# Fitting an antibody to the strands and loops of a DUF1425 protein

How does an antibody grip a surface that mixes small alanine, glycine and proline residues with long, flexible polar ones? The small residues offer little area to bury, and the polar ones give up their water only at a cost. That is the problem posed by this site on a bacterial DUF1425 domain-containing protein, and here we compare variants of an antibody Fv against it. All structures and outcomes are computed rather than measured, so real binding may differ.

Target sequence: MARRWIMLMLTAVFLAACAGTAPNVLHVQAGPGGLSSKKEEINDRGLARRIAFGEVSIRPLDLGSSMEAQVVLQNTSSRDVVFEYRFIWYDAAGFELSTVTSWIPAGLSGKEARGFKSTAPGPNAVSFRCMVRNLRPLTDTGS

Starting antibody: VH: QVQLVQSGAEVKKPGASVKVSCKAFGYTFTKYVIHWVRQAPGQGLEWVGWIYPYNGNTNYAQKFQGRVTMTRDTSISTAYMELSRLRSDDTAVYYCARSLGIQFDLLIWGQGTMVTVSS VL: DIQMTQSPSSVSASVGDRVTIACRASESISFFLNWYQQRPGKAPQLLIYAADSLRSGVPSRFSGSGSGTDFTLTINSLQPEDFATYYCQQIKNMIATFGGGTKLEIK

Here is the predicted structure of the unmutated complex.
Amino acid sequence: MARRWIMLMLTAVFLAACAGTAPNVLHVQAGPGGLSSKKEEINDRGLARRIAFGEVSIRPLDLGSSMEAQVVLQNTSSRDVVFEYRFIWYDAAGFELSTVTSWIPAGLSGKEARGFKSTAPGPNAVSFRCMVRNLRPLTDTGS
Amino acid sequence: QVQLVQSGAEVKKPGASVKVSCKAFGYTFTKYVIHWVRQAPGQGLEWVGWIYPYNGNTNYAQKFQGRVTMTRDTSISTAYMELSRLRSDDTAVYYCARSLGIQFDLLIWGQGTMVTVSS
Amino acid sequence: DIQMTQSPSSVSASVGDRVTIACRASESISFFLNWYQQRPGKAPQLLIYAADSLRSGVPSRFSGSGSGTDFTLTINSLQPEDFATYYCQQIKNMIATFGGGTKLEIK
């Protein structure tokens, strides 16, 4: 009984969709040679109009026993913004490997593109989600 | 070169069991999930289940619960599927296939193992 | 359980034709759908993953579309090597289900 229900869920859950806080997600799967696939899930269209997911790079670490991913995020607007991001890593069976899942505050100047990096938490990681939420203008002028 | 090589054809009587092997080459066996898919003559593809060789965890299609057992031996990079209480409608080619992750993108397939169940 | 309905079950077409194959899920599966090609006597081969993403090395005449419950595989300008059986595959909750298949035959 419990085995049938312990499976990691791949359901796209519209948690708090009425509140507009669902993150935009880049789903990334790595293969033996690096990036295998990527797919965007857009839950906040206003955020998507200002922060675009860009190039994904994956490189081996620790003689190939781990990896580092970089996702470029681009502020496509002319205004400085702040937001939160995080990476969650998964093994081939869909089990979540990340132990620290706190949202990380970040900022991008107008038109800035920057690489955001995450290191896979162990050798069995094969996929990750790069999530972005809570876009707002910078209240302090940074230009 | 990445490949999956399966054991040879089997002929079984109803009520018997069969155990098909799938040996992996060219990649880290424990990193990726192995799926089993069967195809009866002239019929479509039917997913049987998967095994995660890292820890031996399995997930079986409801139709096969209680009759299928998937195992692995990490020392020889080999996955196994055992199907018990065979009946004539279990006659099929049984494939193993490797997915890269949670999208079940079955990119690498074994050559298939014909299992024939006849009285 | 999620049921996958694939249509048509077979289609006759000529080289150069455009063919569309449909796959419908009994509940939303978002973009978690793959397409496979199977030639007689051979193992299936992945064509398209994540509903619309073409596997590297697959000719651009193949395309996938759809999300939620309704999905389509389109083959533009059929070639002789495209006569095969095509399967969709849904993936939800770490469970897979194949469609019934569409046999594409030369007219």
């Amino acid at each position: 009984m419990a085995r049938r229900w312990i499976m990691l869920m791949l359901t796209a859950v519209f948690l708090a969709a009425c509140a507009g806080t669902a993150p935009n997600v880049l789903h990334v799967q790595a293969g033996p040679g690096g990036l295998s696939s990527k797919k965007e899930e857009i839950n906040d269209r206003g955020l998507a109009r200002r922060i675009a997911f860009g190039e994904v790079s994956i490189r081996p670490l620790d003689l190939g026993s781990s990896m580092e991913a970089q996702v470029v995020l681009q502020n496509t607007s002319s205004r400085d913004v702040v937001f939160e991001y995080r990476f969650i890593w998964y093994d081939a069976a869909g089990f979540e490997l990340s132990t620290v899942t706190s949202w990380i505050p970040a900022g991008l100047s107008g038109k800035e593109a920057r690489g955001f990096k995450s290191t896979a938490p162990g050798p069995n990681a094969v996929s990750f989600r790069c999530m972005v939420r809570n876009l707002r203008p910078l209240t302090d002028t940074g230009s | 070169q990445v490949q999956l090589v399966q054991s040879g054809a089997e002929v079984k009587k109803p009520g018997a069991s069969v155990k098909v092997s799938c040996k992996a080459f060219g990649y880290t066996f424990t990193k990726y999930v192995i799926h089993w898919v069967r195809q009866a003559p002239g019929q479509g593809l039917e997913w049987v289940g998967w095994i995660y060789p890292y820890n031996g965890n399995t997930n079986y299609a409801q139709k096969f619960q209680g009759r299928v057992t998937m195992t692995r031996d990490t020392s020889i990079s080999t996955a196994y599927m055992e199907l018990s209480r065979l009946r004539s409608d279990d006659t099929a080619v049984y494939y193993c296939a490797r997915s890269l992750g949670i999208q079940f993108d079955l990119l690498i397939w074994g050559q298939g193992t014909m299992v024939t169940v006849s009285s | 359980d999620i049921q996958m309905t694939q249509s048509p079950s077979s289609v006759s077409a000529s080289v150069g034709d455009r063919v569309t194959i449909a796959c419908r899920a009994s509940e939303s599966i978002s973009f978690f759908l793959n397409w496979y090609q199977q030639r007689p006597g051979k193992a299936p081969q992945l064509l398209i993953y994540a509903a619309d993403s073409l596997r590297s090395g697959v000719p651009s005449r193949f395309s996938g579309s759809g999300s939620g419950t309704d999905f389509t595989l389109t083959i533009n300008s059929l070639q002789p090597e495209d006569f095969a059986t095509y399967y969709c595959q849904q993936i939800k909750n770490m469970i897979a289900t194949f469609g019934g298949g569409t046999k594409l035959e030369i007219k």

Numbering is sequential along each chain, and antibody residues are labelled heavy-chain or light-chain. Each step modifies the reference, meaning the best design so far.

Step 1. Heavy-chain p.Leu100Arg replaces a CDR-H3 leucine resting on target Gln29. The change is predicted to weaken binding and is dropped. No reliable pose emerges, so the reason is uncertain, though burying a charge in place of a hydrocarbon may be costly.

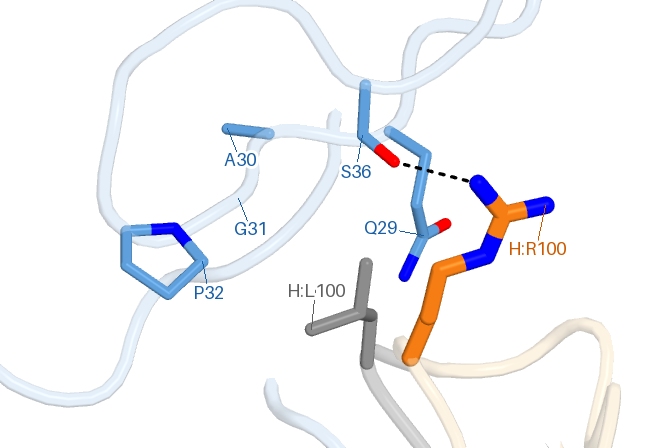
Heavy-chain p.Leu100Arg, with the old side chain gray, the new one orange, and target residues including Gln29 and Ser36 blue. Dashes in these pictures mark polar contacts in a single prediction; the discussion ignores those that don't recur across predictions.

Step 2. Heavy-chain p.Arg98Phe comes with light-chain p.Ile91Gly. The arginine only grazes target Pro32, and the isoleucine has no lasting target contact. The pair is predicted to benefit binding and becomes the reference. Heavy-chain Phe98, Val2 and Tyr27 now gather against target Pro32, while heavy-chain Tyr32 hydrogen-bonds to the target Ala30 backbone. Aromatic rings pack well on proline, a plausible explanation, although neither change is tested alone.

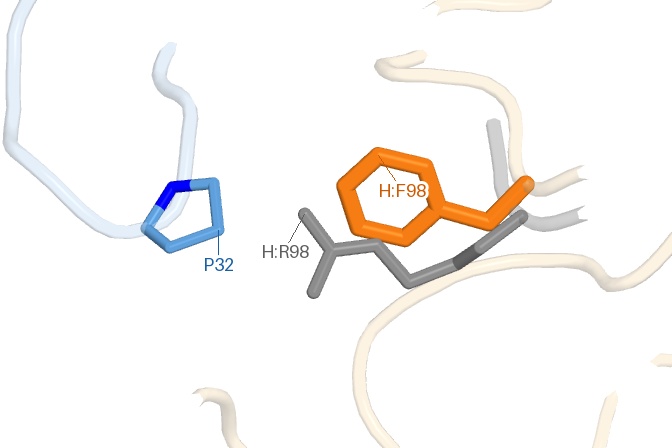
Heavy-chain p.Arg98Phe beside target Pro32.

Step 3. Heavy-chain p.Lys31Tyr and light-chain p.Ala50Gln alter residues touching target Val126 and Lys39, respectively. Swapped into the reference, they impair modelled binding and are discarded. The tyrosine shifts to target Pro123 and Asn124, and the glutamine meets Lys39 with packing and a backbone hydrogen bond. Target Gln29 gains other partners but loses its bond to heavy-chain Asp105. Either change could be responsible.

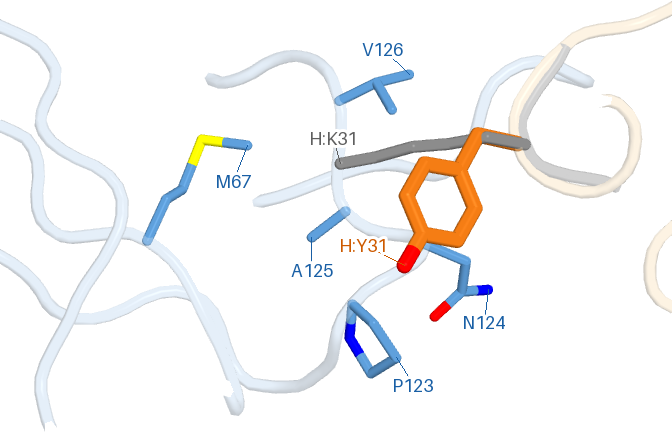
Heavy-chain p.Lys31Tyr near target Pro123, Asn124 and Val126.

Step 4. Heavy-chain p.Tyr27Asn removes a ring from target Pro32, while heavy-chain p.Gln103Tyr replaces a neighbour of target Gln29. With both, affinity is expected to decrease, so the reference stands. The new tyrosine still touches Gln29, but the asparagine makes no steady contact, and heavy-chain Val2 and Tyr32 lose contacts along target Ala30 to Pro32. A looser grip there may explain the result, though the changes are not separated.

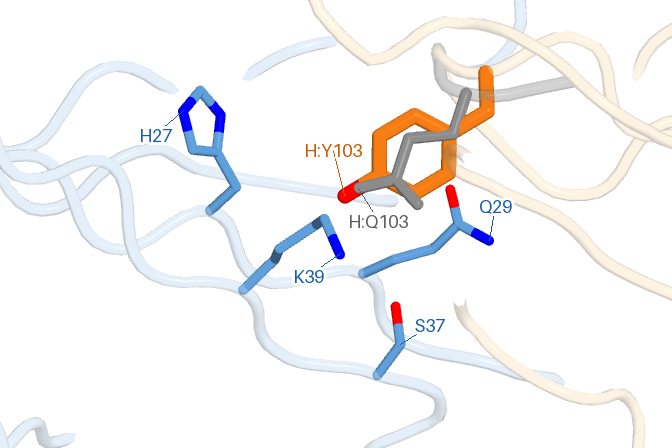
Heavy-chain p.Gln103Tyr among target His27, Gln29, Ser37 and Lys39.

Step 5. Heavy-chain p.Tyr52Arg replaces a CDR-H2 ring lying against target Asp91 and Ala93. Predicted binding is down, and the tyrosine stays. Arginine forms a salt bridge with Asp91 but gives up Ala93. Pairing charges means stripping water from both, so the bridge may not repay the loss of the ring.

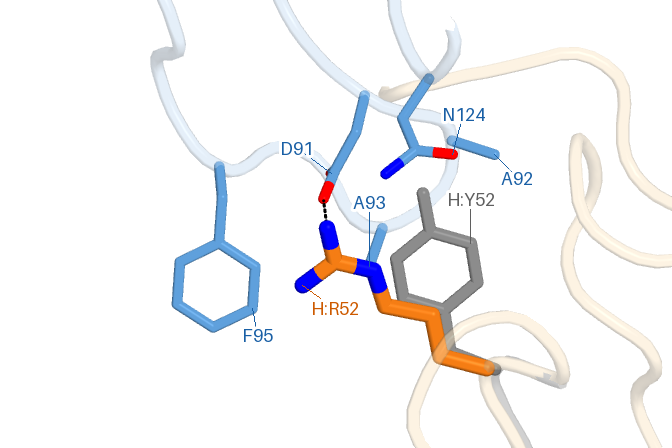
Heavy-chain p.Tyr52Arg beside target Asp91, Ala93 and Phe95.

Step 6. Heavy-chain p.Tyr32Lys alters a CDR-H1 residue that hydrogen-bonds to the target backbone at Ala30 and Gly31 and lies against Gly31, Pro32 and Val126. Judged against the reference, the computed effect is a large reduction in binding, and the change is dropped. The complex cannot be placed with confidence. A flexible, charged chain probably cannot reproduce tyrosine's flat face and positioned hydroxyl.

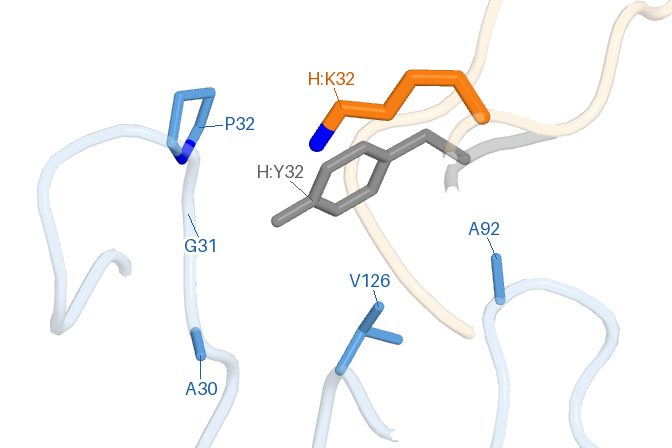
Heavy-chain p.Tyr32Lys near target Ala30, Gly31, Pro32 and Val126.

Step 7. Heavy-chain p.Tyr52Trp enlarges the ring that meets target Asp91 and Ala93. It greatly weakens predicted binding and is set aside. There is no dependable pose to inspect, but the bulkier indole may not fit against this loop. Being aromatic is apparently not enough.

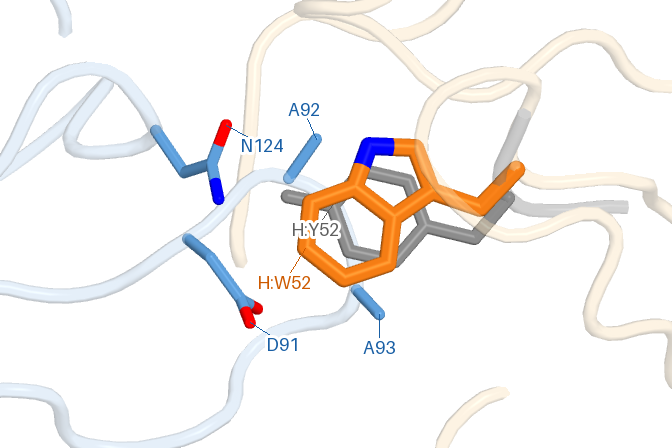
Heavy-chain p.Tyr52Trp beside target Asp91, Ala92, Ala93 and Asn124.

Step 8. Heavy-chain p.Tyr32Val removes the ring spanning target Ala30 to Pro32 and Val126, and heavy-chain p.Asp105Phe removes a hydrogen-bond partner of target Gln29. Together they are predicted to be detrimental, and neither is kept. The valine merely brushes target Ala92, the new phenylalanine lies on Gln29 and Ser37, and heavy-chain Phe98 leaves target Pro32. New backbone hydrogen bonds from CDR-H3 seem insufficient to compensate.

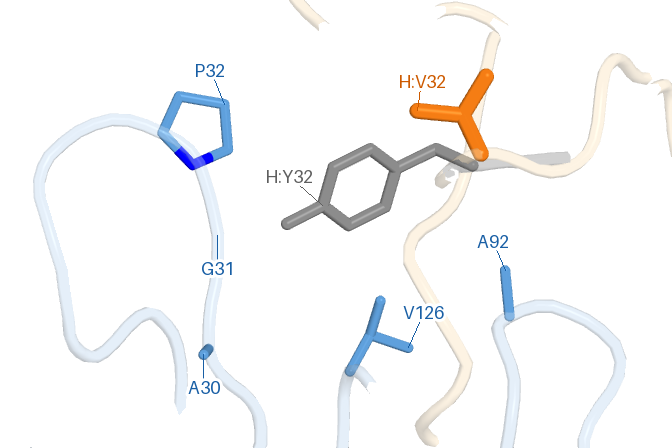
Heavy-chain p.Tyr32Val with target Ala30, Pro32, Ala92 and Val126.

Step 9. Heavy-chain p.Tyr32Met exchanges the same ring, with its bonds to the target backbone, for a flexible nonpolar chain. In the model this impairs binding, leaving the reference unchanged. Methionine hardly reaches target Ala92, and heavy-chain Phe98 again loses target Pro32. Hydrophobicity alone seems a poor substitute for tyrosine's shape and hydroxyl.

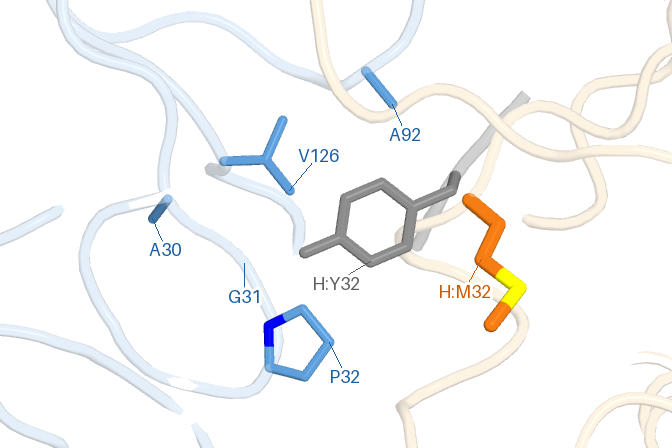
Heavy-chain p.Tyr32Met near target Gly31, Pro32 and Ala92.

Step 10. Heavy-chain p.Tyr52Val shortens the side chain covering target Asp91 and Ala93. Affinity is expected to fall, so the change is dropped. Valine scarcely touches Ala93 and is probably too short, even though heavy-chain Tyr54 picks up a hydrogen bond to target Asp91.

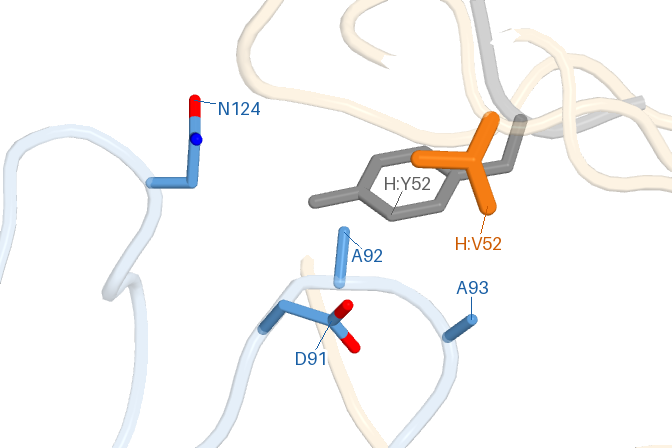
Heavy-chain p.Tyr52Val beside target Asp91, Ala92 and Ala93.

Step 11. Light-chain p.Ser53Gln lengthens a CDR-L2 residue that just skims target Lys38. Predicted binding is up, and this becomes the reference. Glutamine settles against target Lys39, and light-chain Met94 gains contact with target Phe95. The extra reach probably lets it cover part of the lysine while remaining polar.

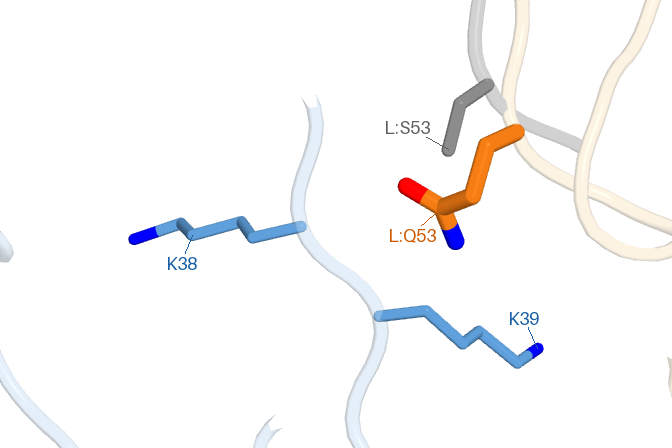
Light-chain p.Ser53Gln beside target Lys38 and Lys39.

Step 12. Heavy-chain p.Tyr27Ile trades a ring on target Pro32 for a branched hydrocarbon. The modelled effect is reduced binding, and tyrosine is retained. Isoleucine still touches the proline, but heavy-chain Phe98 no longer does, and heavy-chain Tyr32 loses its bond to target Ala30. The original ring may help position its neighbours.

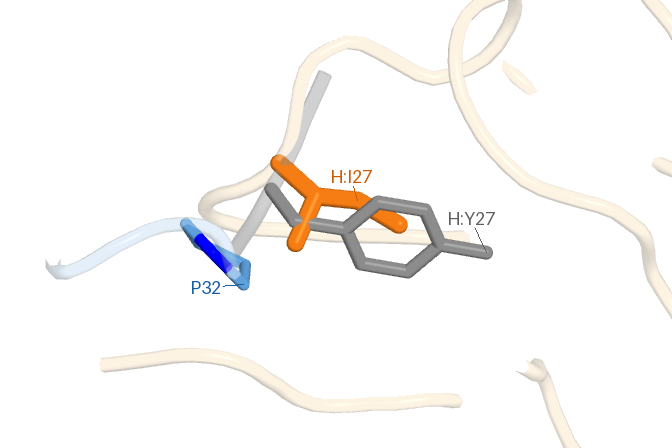
Heavy-chain p.Tyr27Ile beside target Pro32.

Step 13. Heavy-chain p.Tyr52Arg returns on the updated reference, again replacing the ring against target Asp91 and Ala93. It is predicted to weaken binding and is not kept. This time arginine both bridges to Asp91 and touches Ala93, so the contacts alone do not explain the loss. Tyrosine's rigid shape may simply fit better.

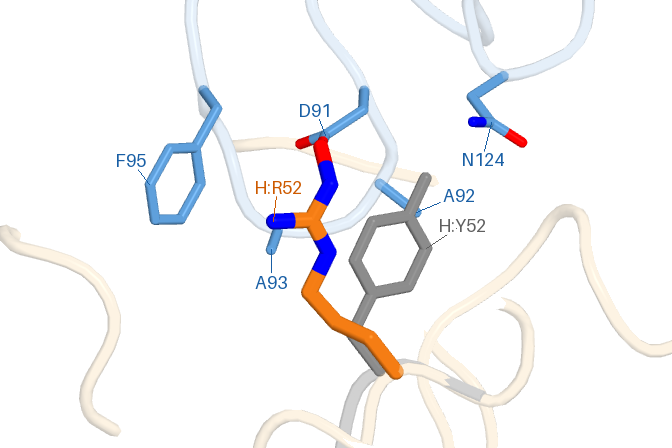
Heavy-chain p.Tyr52Arg with target Asp91, Ala93, Phe95 and Asn124.

Step 14. Heavy-chain p.Tyr32Leu is paired with light-chain p.Phe31Asn. The tyrosine engages target Ala30, Gly31, Pro32 and Val126, while the phenylalanine covers target His27, Lys39 and Glu41. The combination is predicted to be highly detrimental and is discarded. No trustworthy pose results, and this step cannot divide the cost between the two lost rings.

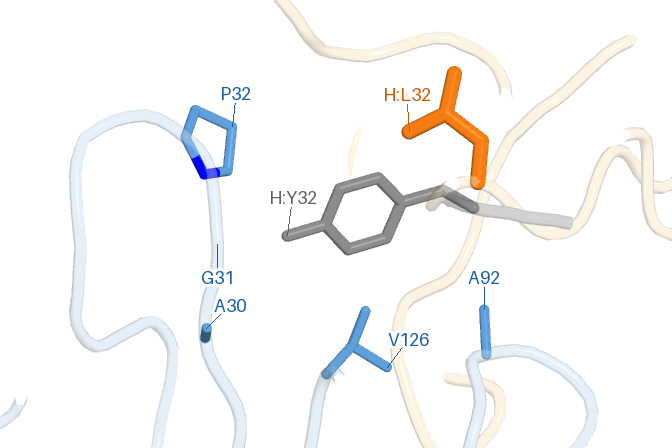
Heavy-chain p.Tyr32Leu near target Ala30, Gly31, Pro32 and Val126.

Step 15. Light-chain p.Phe31Asn alone takes the CDR-L1 ring off target His27, Lys39 and Glu41. It sharply impairs computed binding, so the reference holds. The pose is again uncertain. These polar target residues also present ring faces and methylene groups, which a broad phenyl group probably covers better than a small amide.

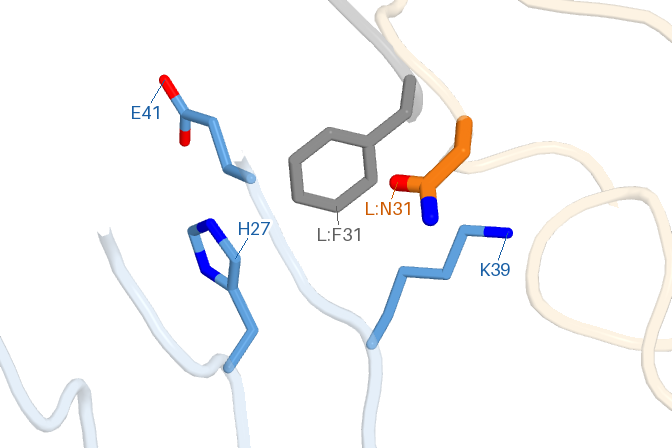
Light-chain p.Phe31Asn among target His27, Lys39 and Glu41.

Step 16. Heavy-chain p.Tyr52Lys replaces the ring on target Asp91 and Ala93, while light-chain p.Gln53Ser reverts the residue on target Lys39. Affinity is expected to drop steeply, and both are rejected. The new lysine forms a salt bridge with target Asp91 and touches Ala93 and Phe95. The serine has no stable contact, and light-chain Ala50 loses its backbone hydrogen bond to target Lys39. Earlier steps suggest that both changes contribute.

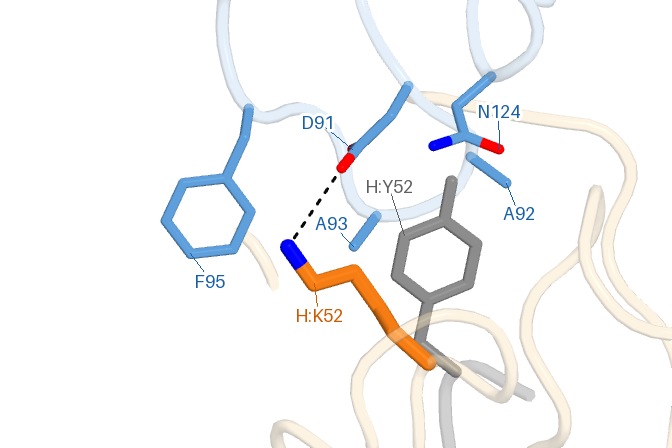
Heavy-chain p.Tyr52Lys beside target Asp91, Ala93 and Phe95.

Step 17. Heavy-chain p.Gln103Phe alters a CDR-H3 residue that holds target Gln29 through packing and a backbone hydrogen bond. Predicted binding is up by a wide margin, making this the reference. Phenylalanine keeps that bond and spreads across target His27, Gln29 and Lys39, while heavy-chain Ile102 trades target Tyr90 and Gly94 for His27, Gln29 and Ser127. Fuller coverage of the strands is the likely reason. The similar tyrosine in step 4 came with a second change, so its own merit is unknown.

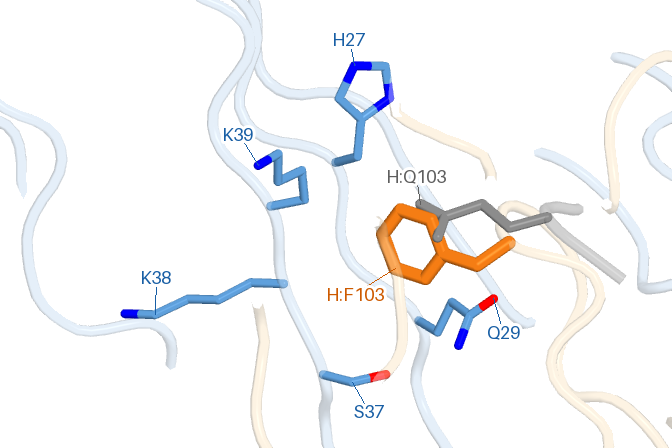
Heavy-chain p.Gln103Phe among target His27, Gln29, Ser37 and Lys39.

The best design overall carries heavy-chain p.Arg98Phe and p.Gln103Phe with light-chain p.Ser53Gln and p.Ile91Gly. It is predicted to bind far better than the start, and its interface is modelled with confidence.

Final antibody: VH: QVQLVQSGAEVKKPGASVKVSCKAFGYTFTKYVIHWVRQAPGQGLEWVGWIYPYNGNTNYAQKFQGRVTMTRDTSISTAYMELSRLRSDDTAVYYCAFSLGIFFDLLIWGQGTMVTVSS VL: DIQMTQSPSSVSASVGDRVTIACRASESISFFLNWYQQRPGKAPQLLIYAADQLRSGVPSRFSGSGSGTDFTLTINSLQPEDFATYYCQQGKNMIATFGGGTKLEIK

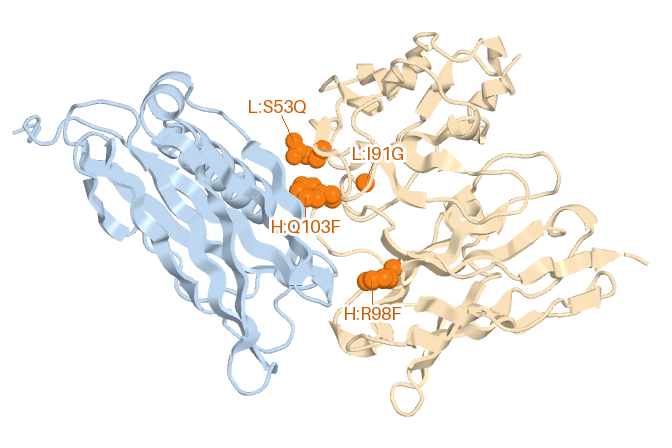
The final complex, with the target pale blue, the antibody pale orange, and side chains that differ from the start as orange spheres.

What does this target want from a binder? Around target Pro32, the predictions favor an aromatic cluster of heavy-chain Tyr27, Tyr32 and Phe98, with Tyr32 also hydrogen-bonding to the target backbone. At target Asp91 and Ala93, they favor heavy-chain Tyr52 over the larger, smaller and positively charged alternatives tried.

Across target His27, Gln29 and Lys39, they favor broad nonpolar cover from heavy-chain Leu100 and Phe103 and light-chain Phe31. Polar residues complete that patch: heavy-chain Asp105 hydrogen-bonds to target Gln29, while target Lys39 has a salt bridge to light-chain Asp52 and contact with light-chain Gln53. The predictions argue against trading the interface rings for small or flexible side chains, putting arginine at heavy-chain position 100, or giving up a well-fitted tyrosine for a salt bridge.